Designing a minibinder against desulfoferrodoxin

The target is bacterial desulfoferrodoxin: MATEKLQLYKCEVCGNLVQVILSGAGELVCCGQPMKLQSIQHDKSETGEKHAPVVEFRENDRFVQVKSHPMLPEHYIQFIEIYKKDKSELHLKYLNPGDIAEFNITCLPEEIDAIEFCNIHGLWGENKND

The starting minibinder is: GRILRVDTYRRGKATLVVIKNEKDDGEIEWVVYLENKKRDTITRYWFTDRRKMRRMAEEIVRRHLGGQKLNQ

A model of the two together, with the target as the first chain:
Amino acid sequence: MATEKLQLYKCEVCGNLVQVILSGAGELVCCGQPMKLQSIQHDKSETGEKHAPVVEFRENDRFVQVKSHPMLPEHYIQFIEIYKKDKSELHLKYLNPGDIAEFNITCLPEEIDAIEFCNIHGLWGENKND
Amino acid sequence: GRILRVDTYRRGKATLVVIKNEKDDGEIEWVVYLENKKRDTITRYWFTDRRKMRRMAEEIVRRHLGGQKLNQ
């Protein structure tokens, strides 16, 4: 099973999470079994826990943030990532418990997609306009 | 694909890696990877044009790595 650039794979045994930088024809294996390709989630209720990263634009800067999400040792956003839609460029910020879940960016919002990874609830992307 | 060359440059909490890769169709692609442990960030750029790759890597070295000379 060939990989594709930027795919995220997770080991369900040990929790290793890897992202494909250079793709290949082989299958990724960890702990004796195939790693699981992570799907980007988008669909959450407005009253529930927020996962969708949102690009905020201010006069002098712009940033991606995940609002109203725990940042506790047992439940937190582990990273926020942006990448250009043409996949030429990727920027990732690791987060720690207690951090504000945000990432200052310089890319134009229309050029990028944003994702985040929650240690409990997995991989999430922006809500899309209809 | 097949990795043809990897160059690594380090100073303090910054690491730059430049990877030359031959894709399965024979085209050459470069990856410029910057890890900044002070800010907890990782940045990756992909190029198909060597001159653009070199310009980016030289800027990164100038800004983050003290102006180290890049390998040829």
């Amino acid at each position: 099973m060939a990989t594709e650039k930027l795919q995220l794979y997770k080991c369900e045994v040990c929790g290793n999470l890897v992202q494909v930088i250079l793709s290949g024809a082989g299958e990724l294996v960890c702990c004796g079994q195939p790693m699981k390709l992570q799907s980007i989630q988008h669909d959450k209720s407005e009253t529930g826990e927020k996962h969708a990263p949102v690009v905020e634009f201010r006069e002098n800067d712009r940033f991606v943030q995940v609002k109203s999400h725990p940042m506790l040792p047992e439940h937190y956003i582990q990273f926020i990532e942006i990448y250009k839609k043409d996949k030429s460029e990727l920027h990732l910020k690791y987060l720690n418990p207690g951090d504000i879940a945000e990432f200052n960016i310089t890319c134009l919002p229309e050029e990028i997609d944003a994702i985040e990874f929650c240690n409990i609830h997995g991989l999430w992307g922006e809500n899309k306009n209809d | 694909g097949r990795i043809l060359r990897v160059d690594t440059y380090r100073r303090g909490k910054a690491t730059l890696v430049v990877i030359k890769n031959e894709k399965d169709d024979g085209e050459i692609e470069w990856v410029v990877y910057l890890e900044n442990k002070k800010r907890d960030t990782i940045t990756r750029y992909w190029f198909t044009d060597r001159r653009k790759m070199r310009r980016m890597a030289e800027e990164i070295v100038r800004r983050h790595l003290g102006g180290q000379k890049l390998n040829q």

All structures here, and all verdicts on whether a swap helps binding, harms it or leaves it alone, are computed rather than measured.

1. The binder takes Y45→N and W46→Q, both on strand 4, and predicted affinity falls sharply. In the starting design, Y45 rests against target E89 and H91. W46 touches target K5, L6, I21, S88, E89 and L90 and hydrogen-bonds to the backbone of I21, while its own backbone pairs with that of S88. With amides replacing both rings, the model cannot place the binder reliably. Lost aromatic surface is a likely cause, though the two swaps cannot be separated. The starting design remains the incumbent, the best so far and the basis for the next variant.

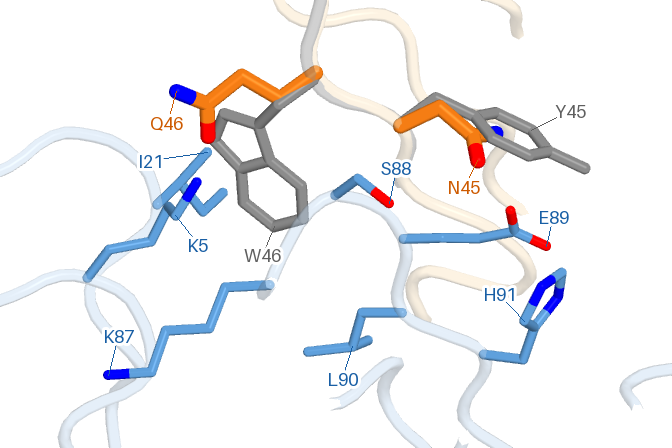
Y45→N and W46→Q are overlaid on the earlier pose beside target K5, I21, K87, S88, E89, L90 and H91, with old side chains gray, new ones orange and target residues blue. Here and below, any dashes link polar atoms that lie close in one sampled model; the discussion ignores those that don't recur across predictions.

2. With N21→H on strand 2 and T43→S on strand 4, the binder is much less likely to bind, by the model. Binder N21 touches target L22 in the incumbent, and T43 both touches and hydrogen-bonds to target H91. The variant has no dependable pose. Serine keeps the hydroxyl but lacks the branching that favors a strand, and histidine may fit poorly beside L22. Neither swap is kept.

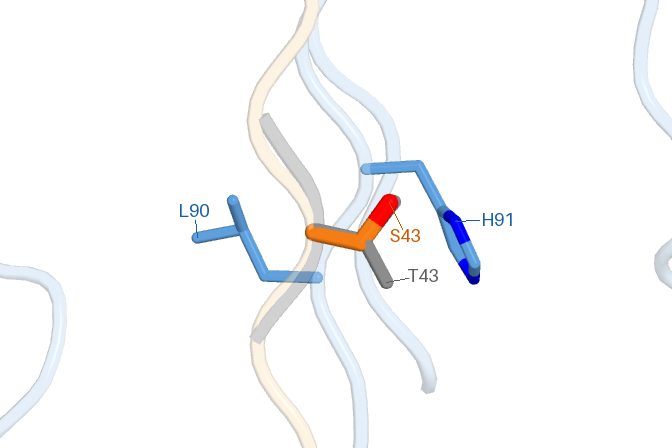
T43→S is overlaid on the earlier pose near target L90 and H91.

3. E59→R and V61→L, both in the binder's helix, come out ahead in the prediction. Neither position has a consistent contact with the target before or after, although binder Y33 now leans against target I21. Reversing a charge and enlarging a hydrophobic side chain might alter how the helix supports the sheet, but the contacts do not establish a cause. This variant becomes the incumbent.

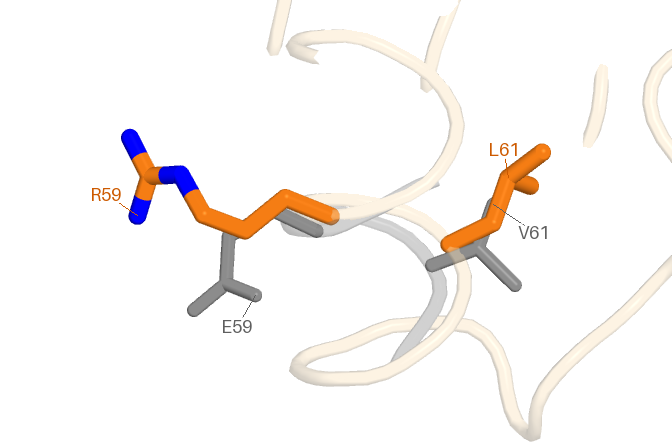
E59→R and V61→L are shown with no target residue near enough to draw.

4. Strand 4 receives T43→N and R44→M, and the modelled interface improves. Like threonine, N43 touches and hydrogen-bonds to target H91. M44 keeps the contact with target I21 and the backbone hydrogen bond to target L90, but no longer nestles against L90, and binder Y33 loses its contact with I21. The gain therefore does not come from added contacts. An uncharged methionine may suit this hydrophobic spot better than arginine, though either swap could be responsible. Both are carried forward in the new incumbent.

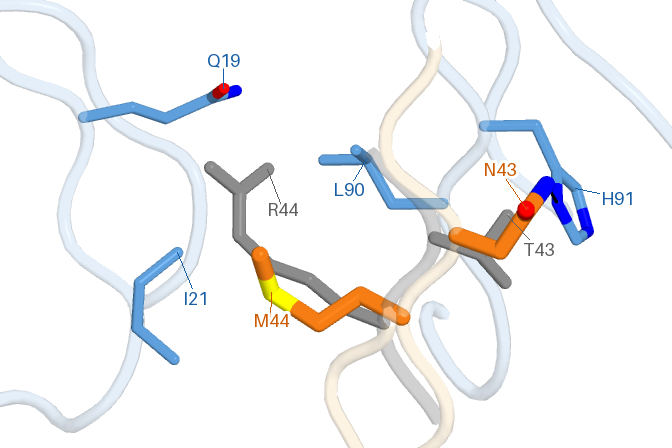
T43→N and R44→M appear with target Q19, I21, L90 and H91.

5. N21→R on strand 2 and M44→I on strand 4 leave predicted affinity about level. Binder R21 still touches target L22 and adds a hydrogen bond to the backbone of target S23. I44 keeps methionine's contacts and also lies against target L90. Meanwhile, binder I3 loses touch with L22, so gains and losses may cancel. The incumbent stays.

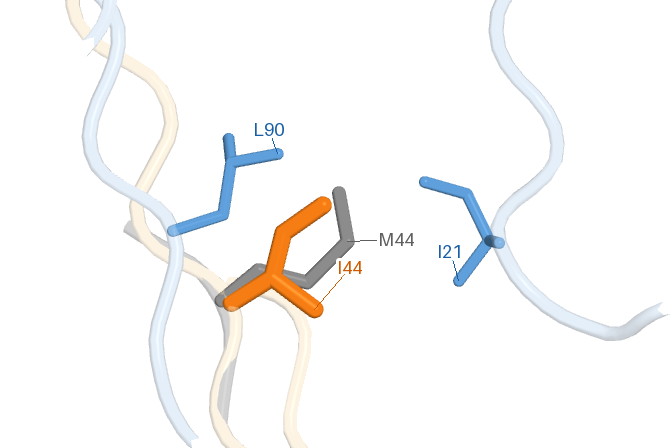
M44→I appears with target I21 and L90.

6. The variant with R39→I, in the loop before strand 4, and Y45→R, on that strand, comes out far behind in the prediction. The incumbent's R39 makes a backbone hydrogen bond to target K93, and its Y45 lies against target E89 and H91. The binder now adopts a different pose, in which neither new residue holds a contact. Arginine might seem a natural partner for E89, but no such salt bridge appears. Both swaps are dropped.

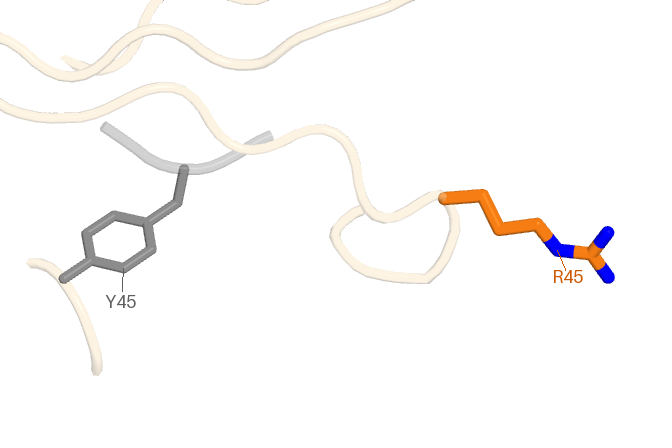
Y45→R is shown with the old binder overlaid on the variant's pose and no target residue near enough to draw.

7. After T41→S and W46→L on strand 4, the modelled interface deteriorates severely. T41 had rested against target K93, and W46 had spanned the patch around target L6, I21 and L90. No reliable placement remains. Leucine is hydrophobic, but it is smaller than tryptophan and its side chain cannot donate a hydrogen bond, which may explain part of the loss. The incumbent is unchanged.

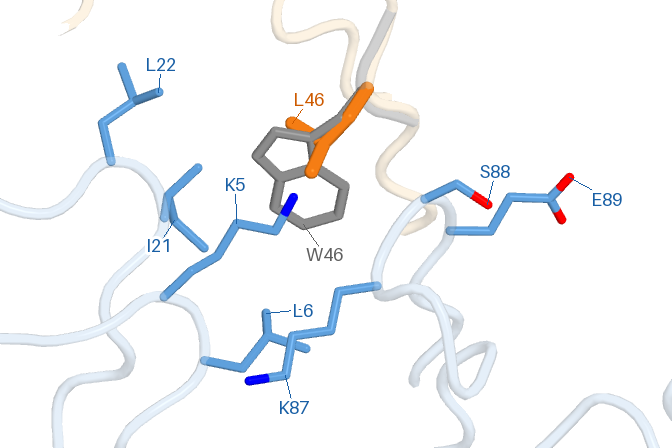
W46→L is overlaid on the earlier pose among target K5, L6, I21, L22, K87, S88 and E89.

8. D40→W and M44→F, also on strand 4, send predicted affinity steeply down. In the incumbent, D40 touches target Y94 and pairs with its backbone, while M44 touches target I21 and pairs with the backbone of L90. The model finds no convincing pose for the variant. Since arginine, methionine and isoleucine are all accommodated at binder position 44, a rigid ring may be a poor fit there, or the bulk at 40 may be the trouble. Neither swap is retained.

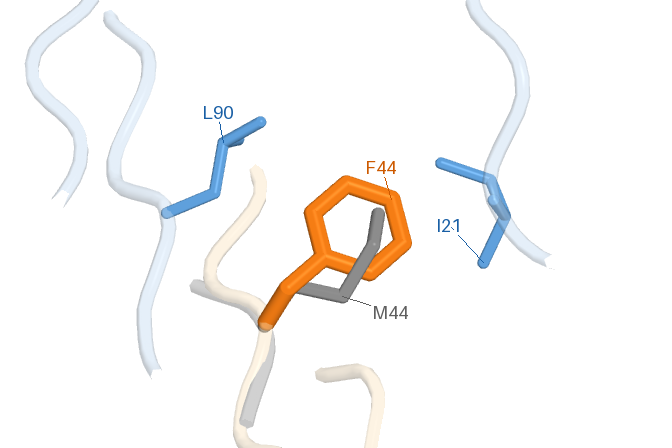
M44→F is overlaid on the earlier pose beside target I21 and L90.

9. N43→H and W46→E on strand 4 make the binder far less likely to bind, by the model. The old residues supplied a hydrogen bond to target H91 and a broad ring against target L6, I21 and L90, and the variant cannot be placed with confidence. Glutamate could in principle pair with target K5, but it also brings a charge to a partly hydrophobic patch, which is probably costly. The incumbent holds.

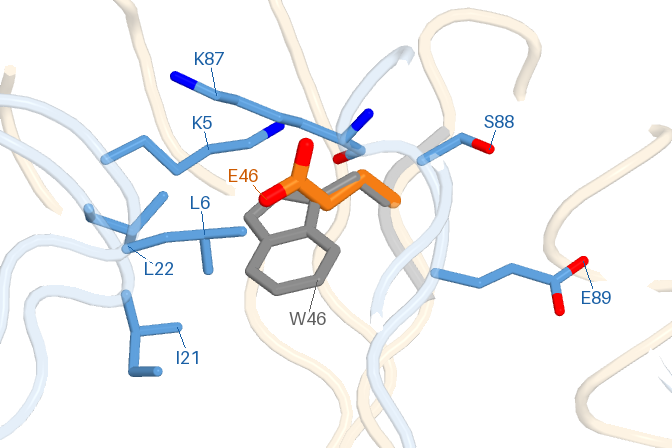
W46→E is overlaid on the earlier pose among target K5, L6, I21, L22, K87, S88 and E89.

10. Strand 4 takes I42→Y and W46→K, and the variant falls far behind in the prediction. The incumbent's I42 lies against target Y94 and pairs with the backbone of target L92. No trustworthy pose survives the swaps. Tyrosine may crowd Y94, and lysine replaces the flat ring at 46 with a flexible, positive chain close to target K5, which could repel it. The variant is set aside.

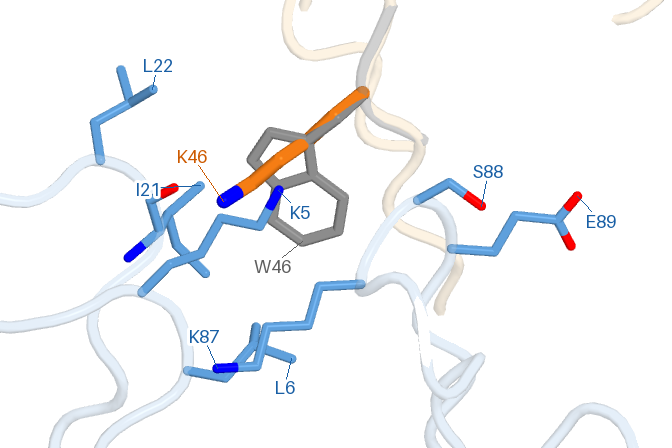
W46→K is overlaid on the earlier pose among target K5, L6, I21, L22, K87, S88 and E89.

11. With R39→Y in the loop and I42→D on strand 4, predicted affinity drops a long way. The old residues made backbone hydrogen bonds to target K93 and L92, respectively, and the variant's position is now uncertain. Backbone bonds still depend on side chains to keep the strand in shape. Aspartate is a poor strand former and offers target Y94 little hydrophobic surface, so it is a plausible culprit, though R39→Y may contribute. Neither goes forward.

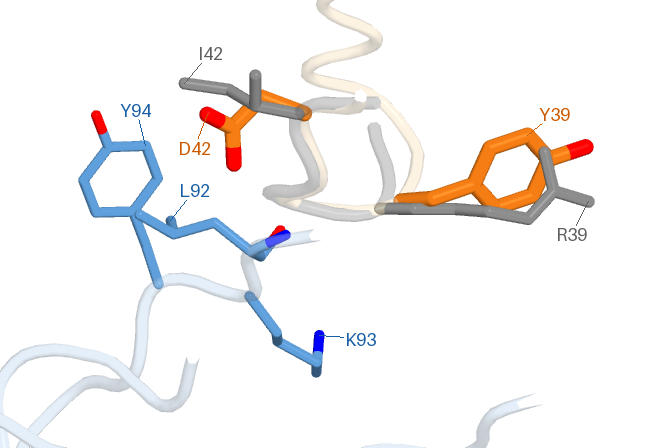
R39→Y and I42→D are overlaid on the earlier pose beside target L92, K93 and Y94.

12. N43→L and W46→Y enter strand 4, and the modelled interface deteriorates greatly. The model no longer settles on a pose. Leucine's side chain cannot hydrogen-bond to target H91 as threonine and asparagine can. Tyrosine is aromatic, but may neither cover tryptophan's patch nor reproduce its bond to the backbone of target I21. The pairing leaves open whether tyrosine alone would be tolerated. The incumbent stands.

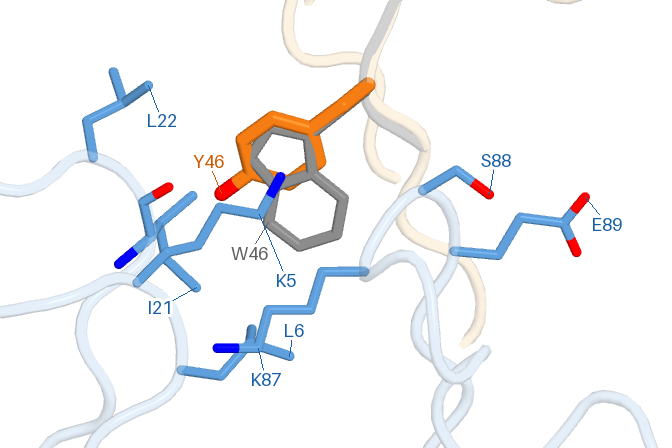
W46→Y is overlaid on the earlier pose among target K5, L6, I21, L22, K87, S88 and E89.

13. Combining I3→V on strand 1 with N21→E on strand 2 puts the variant far behind in the prediction. Both old residues rest against target L22. Binder E21 still does, whereas the shorter V3 only grazes it. Thinner cover of that leucine and a new charge beside it could both hurt, but such modest contact changes do not fully explain so large a loss. Both swaps are discarded.

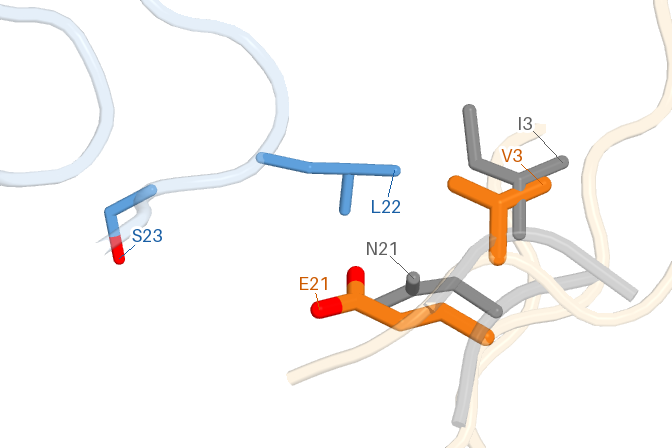
I3→V and N21→E appear with target L22 and S23.

14. Given E29→S and V31→I on strand 3, the binder is much less likely to bind, by the model. In the incumbent, E29 forms a salt bridge with target K5, and V31 sits against target I21 and L22. The variant lacks a credible placement. Serine cannot replace the charge pair, and isoleucine's extra carbon may crowd a close fit, so either could account for the result. The incumbent is kept.

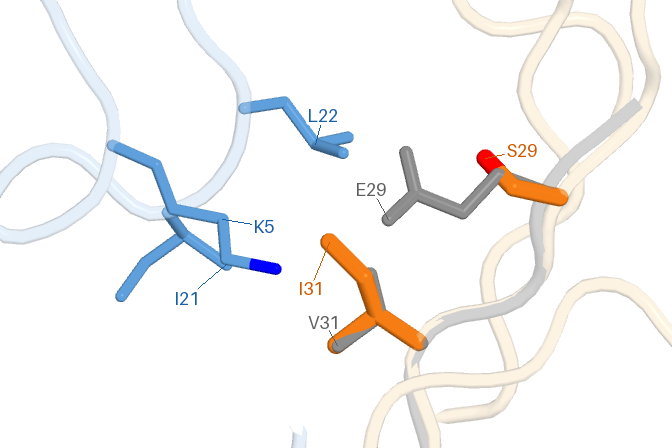
E29→S and V31→I are overlaid on the earlier pose beside target K5, I21 and L22.

15. D7→E on strand 1 and N43→T on strand 4 come out about even with the incumbent in the prediction. Binder position 7 has no lasting target contact with either residue. T43 touches and hydrogen-bonds to target H91 as N43 does, although binder Y45 loses its contact with H91. Restoring threonine at little apparent cost suggests that R44→M mattered more in variant 4, but the accompanying swap prevents a clean test. The incumbent stays.

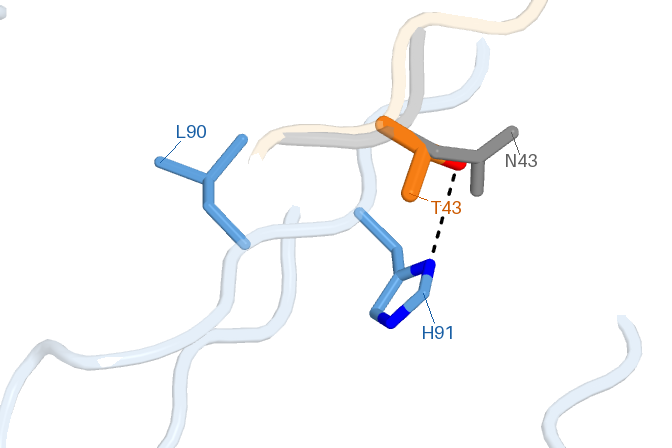
N43→T appears with target L90 and H91.

16. When strand 4 carries I42→K and Y45→R, predicted affinity falls heavily. The incumbent sets I42 against target Y94 and Y45 against target E89 and H91, while the variant has no well-defined pose. Long, charged side chains probably substitute poorly for these shaped surfaces. Y45→R also featured in variant 6, which casts suspicion on it without isolating it. Neither swap is adopted.

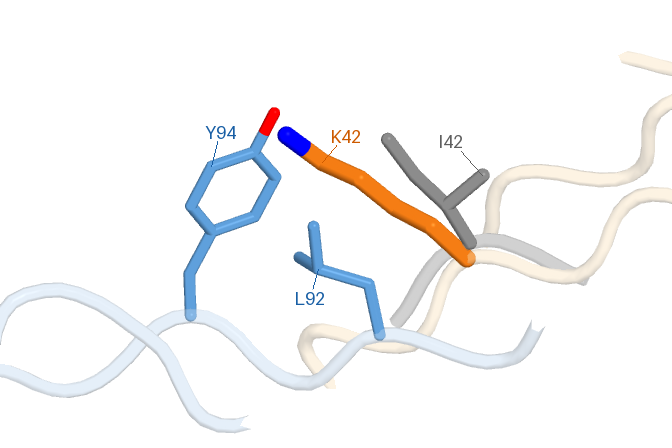
I42→K is overlaid on the earlier pose beside target L92 and Y94.

17. With I42→V and W46→Q on strand 4, the modelled interface deteriorates drastically. The binder cannot be positioned reliably. Valine only trims the side chain that meets target Y94, whereas glutamine removes the ring that spans target L6, I21 and L90. The tryptophan swap, shared with variant 1, is the likelier cause, though it is never tested alone. The incumbent remains.

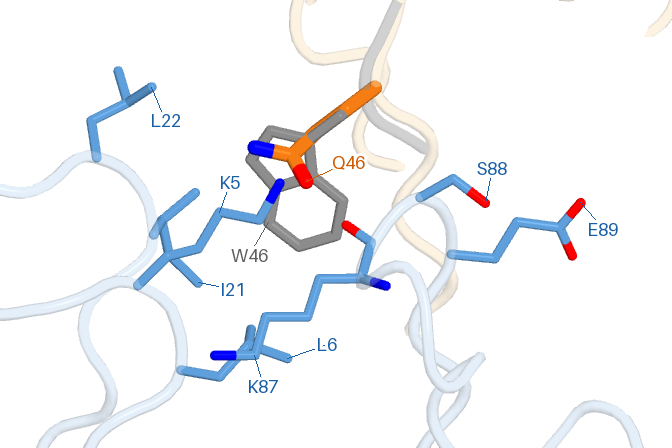
W46→Q is overlaid on the earlier pose among target K5, L6, I21, L22, K87, S88 and E89.

The best design overall is variant 4, which carries T43→N, R44→M, E59→R and V61→L. It comes out far ahead of the start in the prediction, and its interface is modelled with confidence.

Its sequence is: GRILRVDTYRRGKATLVVIKNEKDDGEIEWVVYLENKKRDTINMYWFTDRRKMRRMAERILRRHLGGQKLNQ

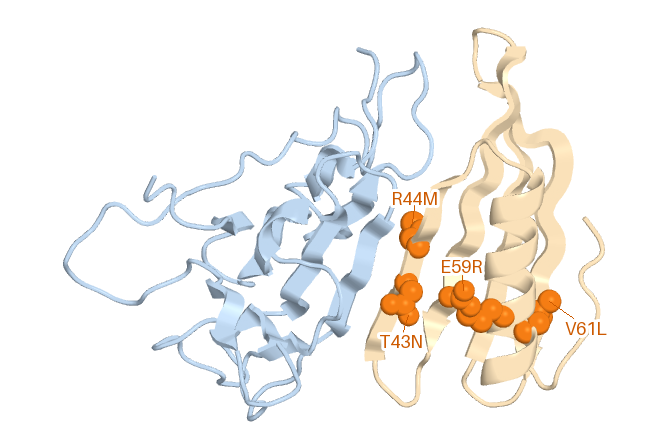
The whole final complex is shown with the target pale blue, the binder pale orange and the side chains that differ from the start as orange spheres.

Against this target, the predictions favor a binder that pairs strand to strand, with the backbones of binder residues 40, 42, 44 and 46 bonded to target Y94, L92, L90 and S88. Along that binder strand, they favor tryptophan at 46, tyrosine at 45 and isoleucine at 42. Every variant replacing one of these falls far behind, though always with a second swap present. Position 43 suits a small polar partner for target H91, either asparagine or threonine, and position 44 suits a non-aromatic hydrophobic residue such as methionine or isoleucine. Binder R39, D40 and T41 complete the contact with target K93 and Y94.

Beyond that strand, the predictions favor covering target I21 and L22 with binder V31, backed at L22 by I3 and N21, and keeping the acidic binder E29 opposite target K5. They also favor R59 and L61 together in the binder's helix, away from the interface. They argue against shrinking the rings at 45 and 46, putting charges at 42, 45 or 46, and adding bulky aromatics at both 40 and 44.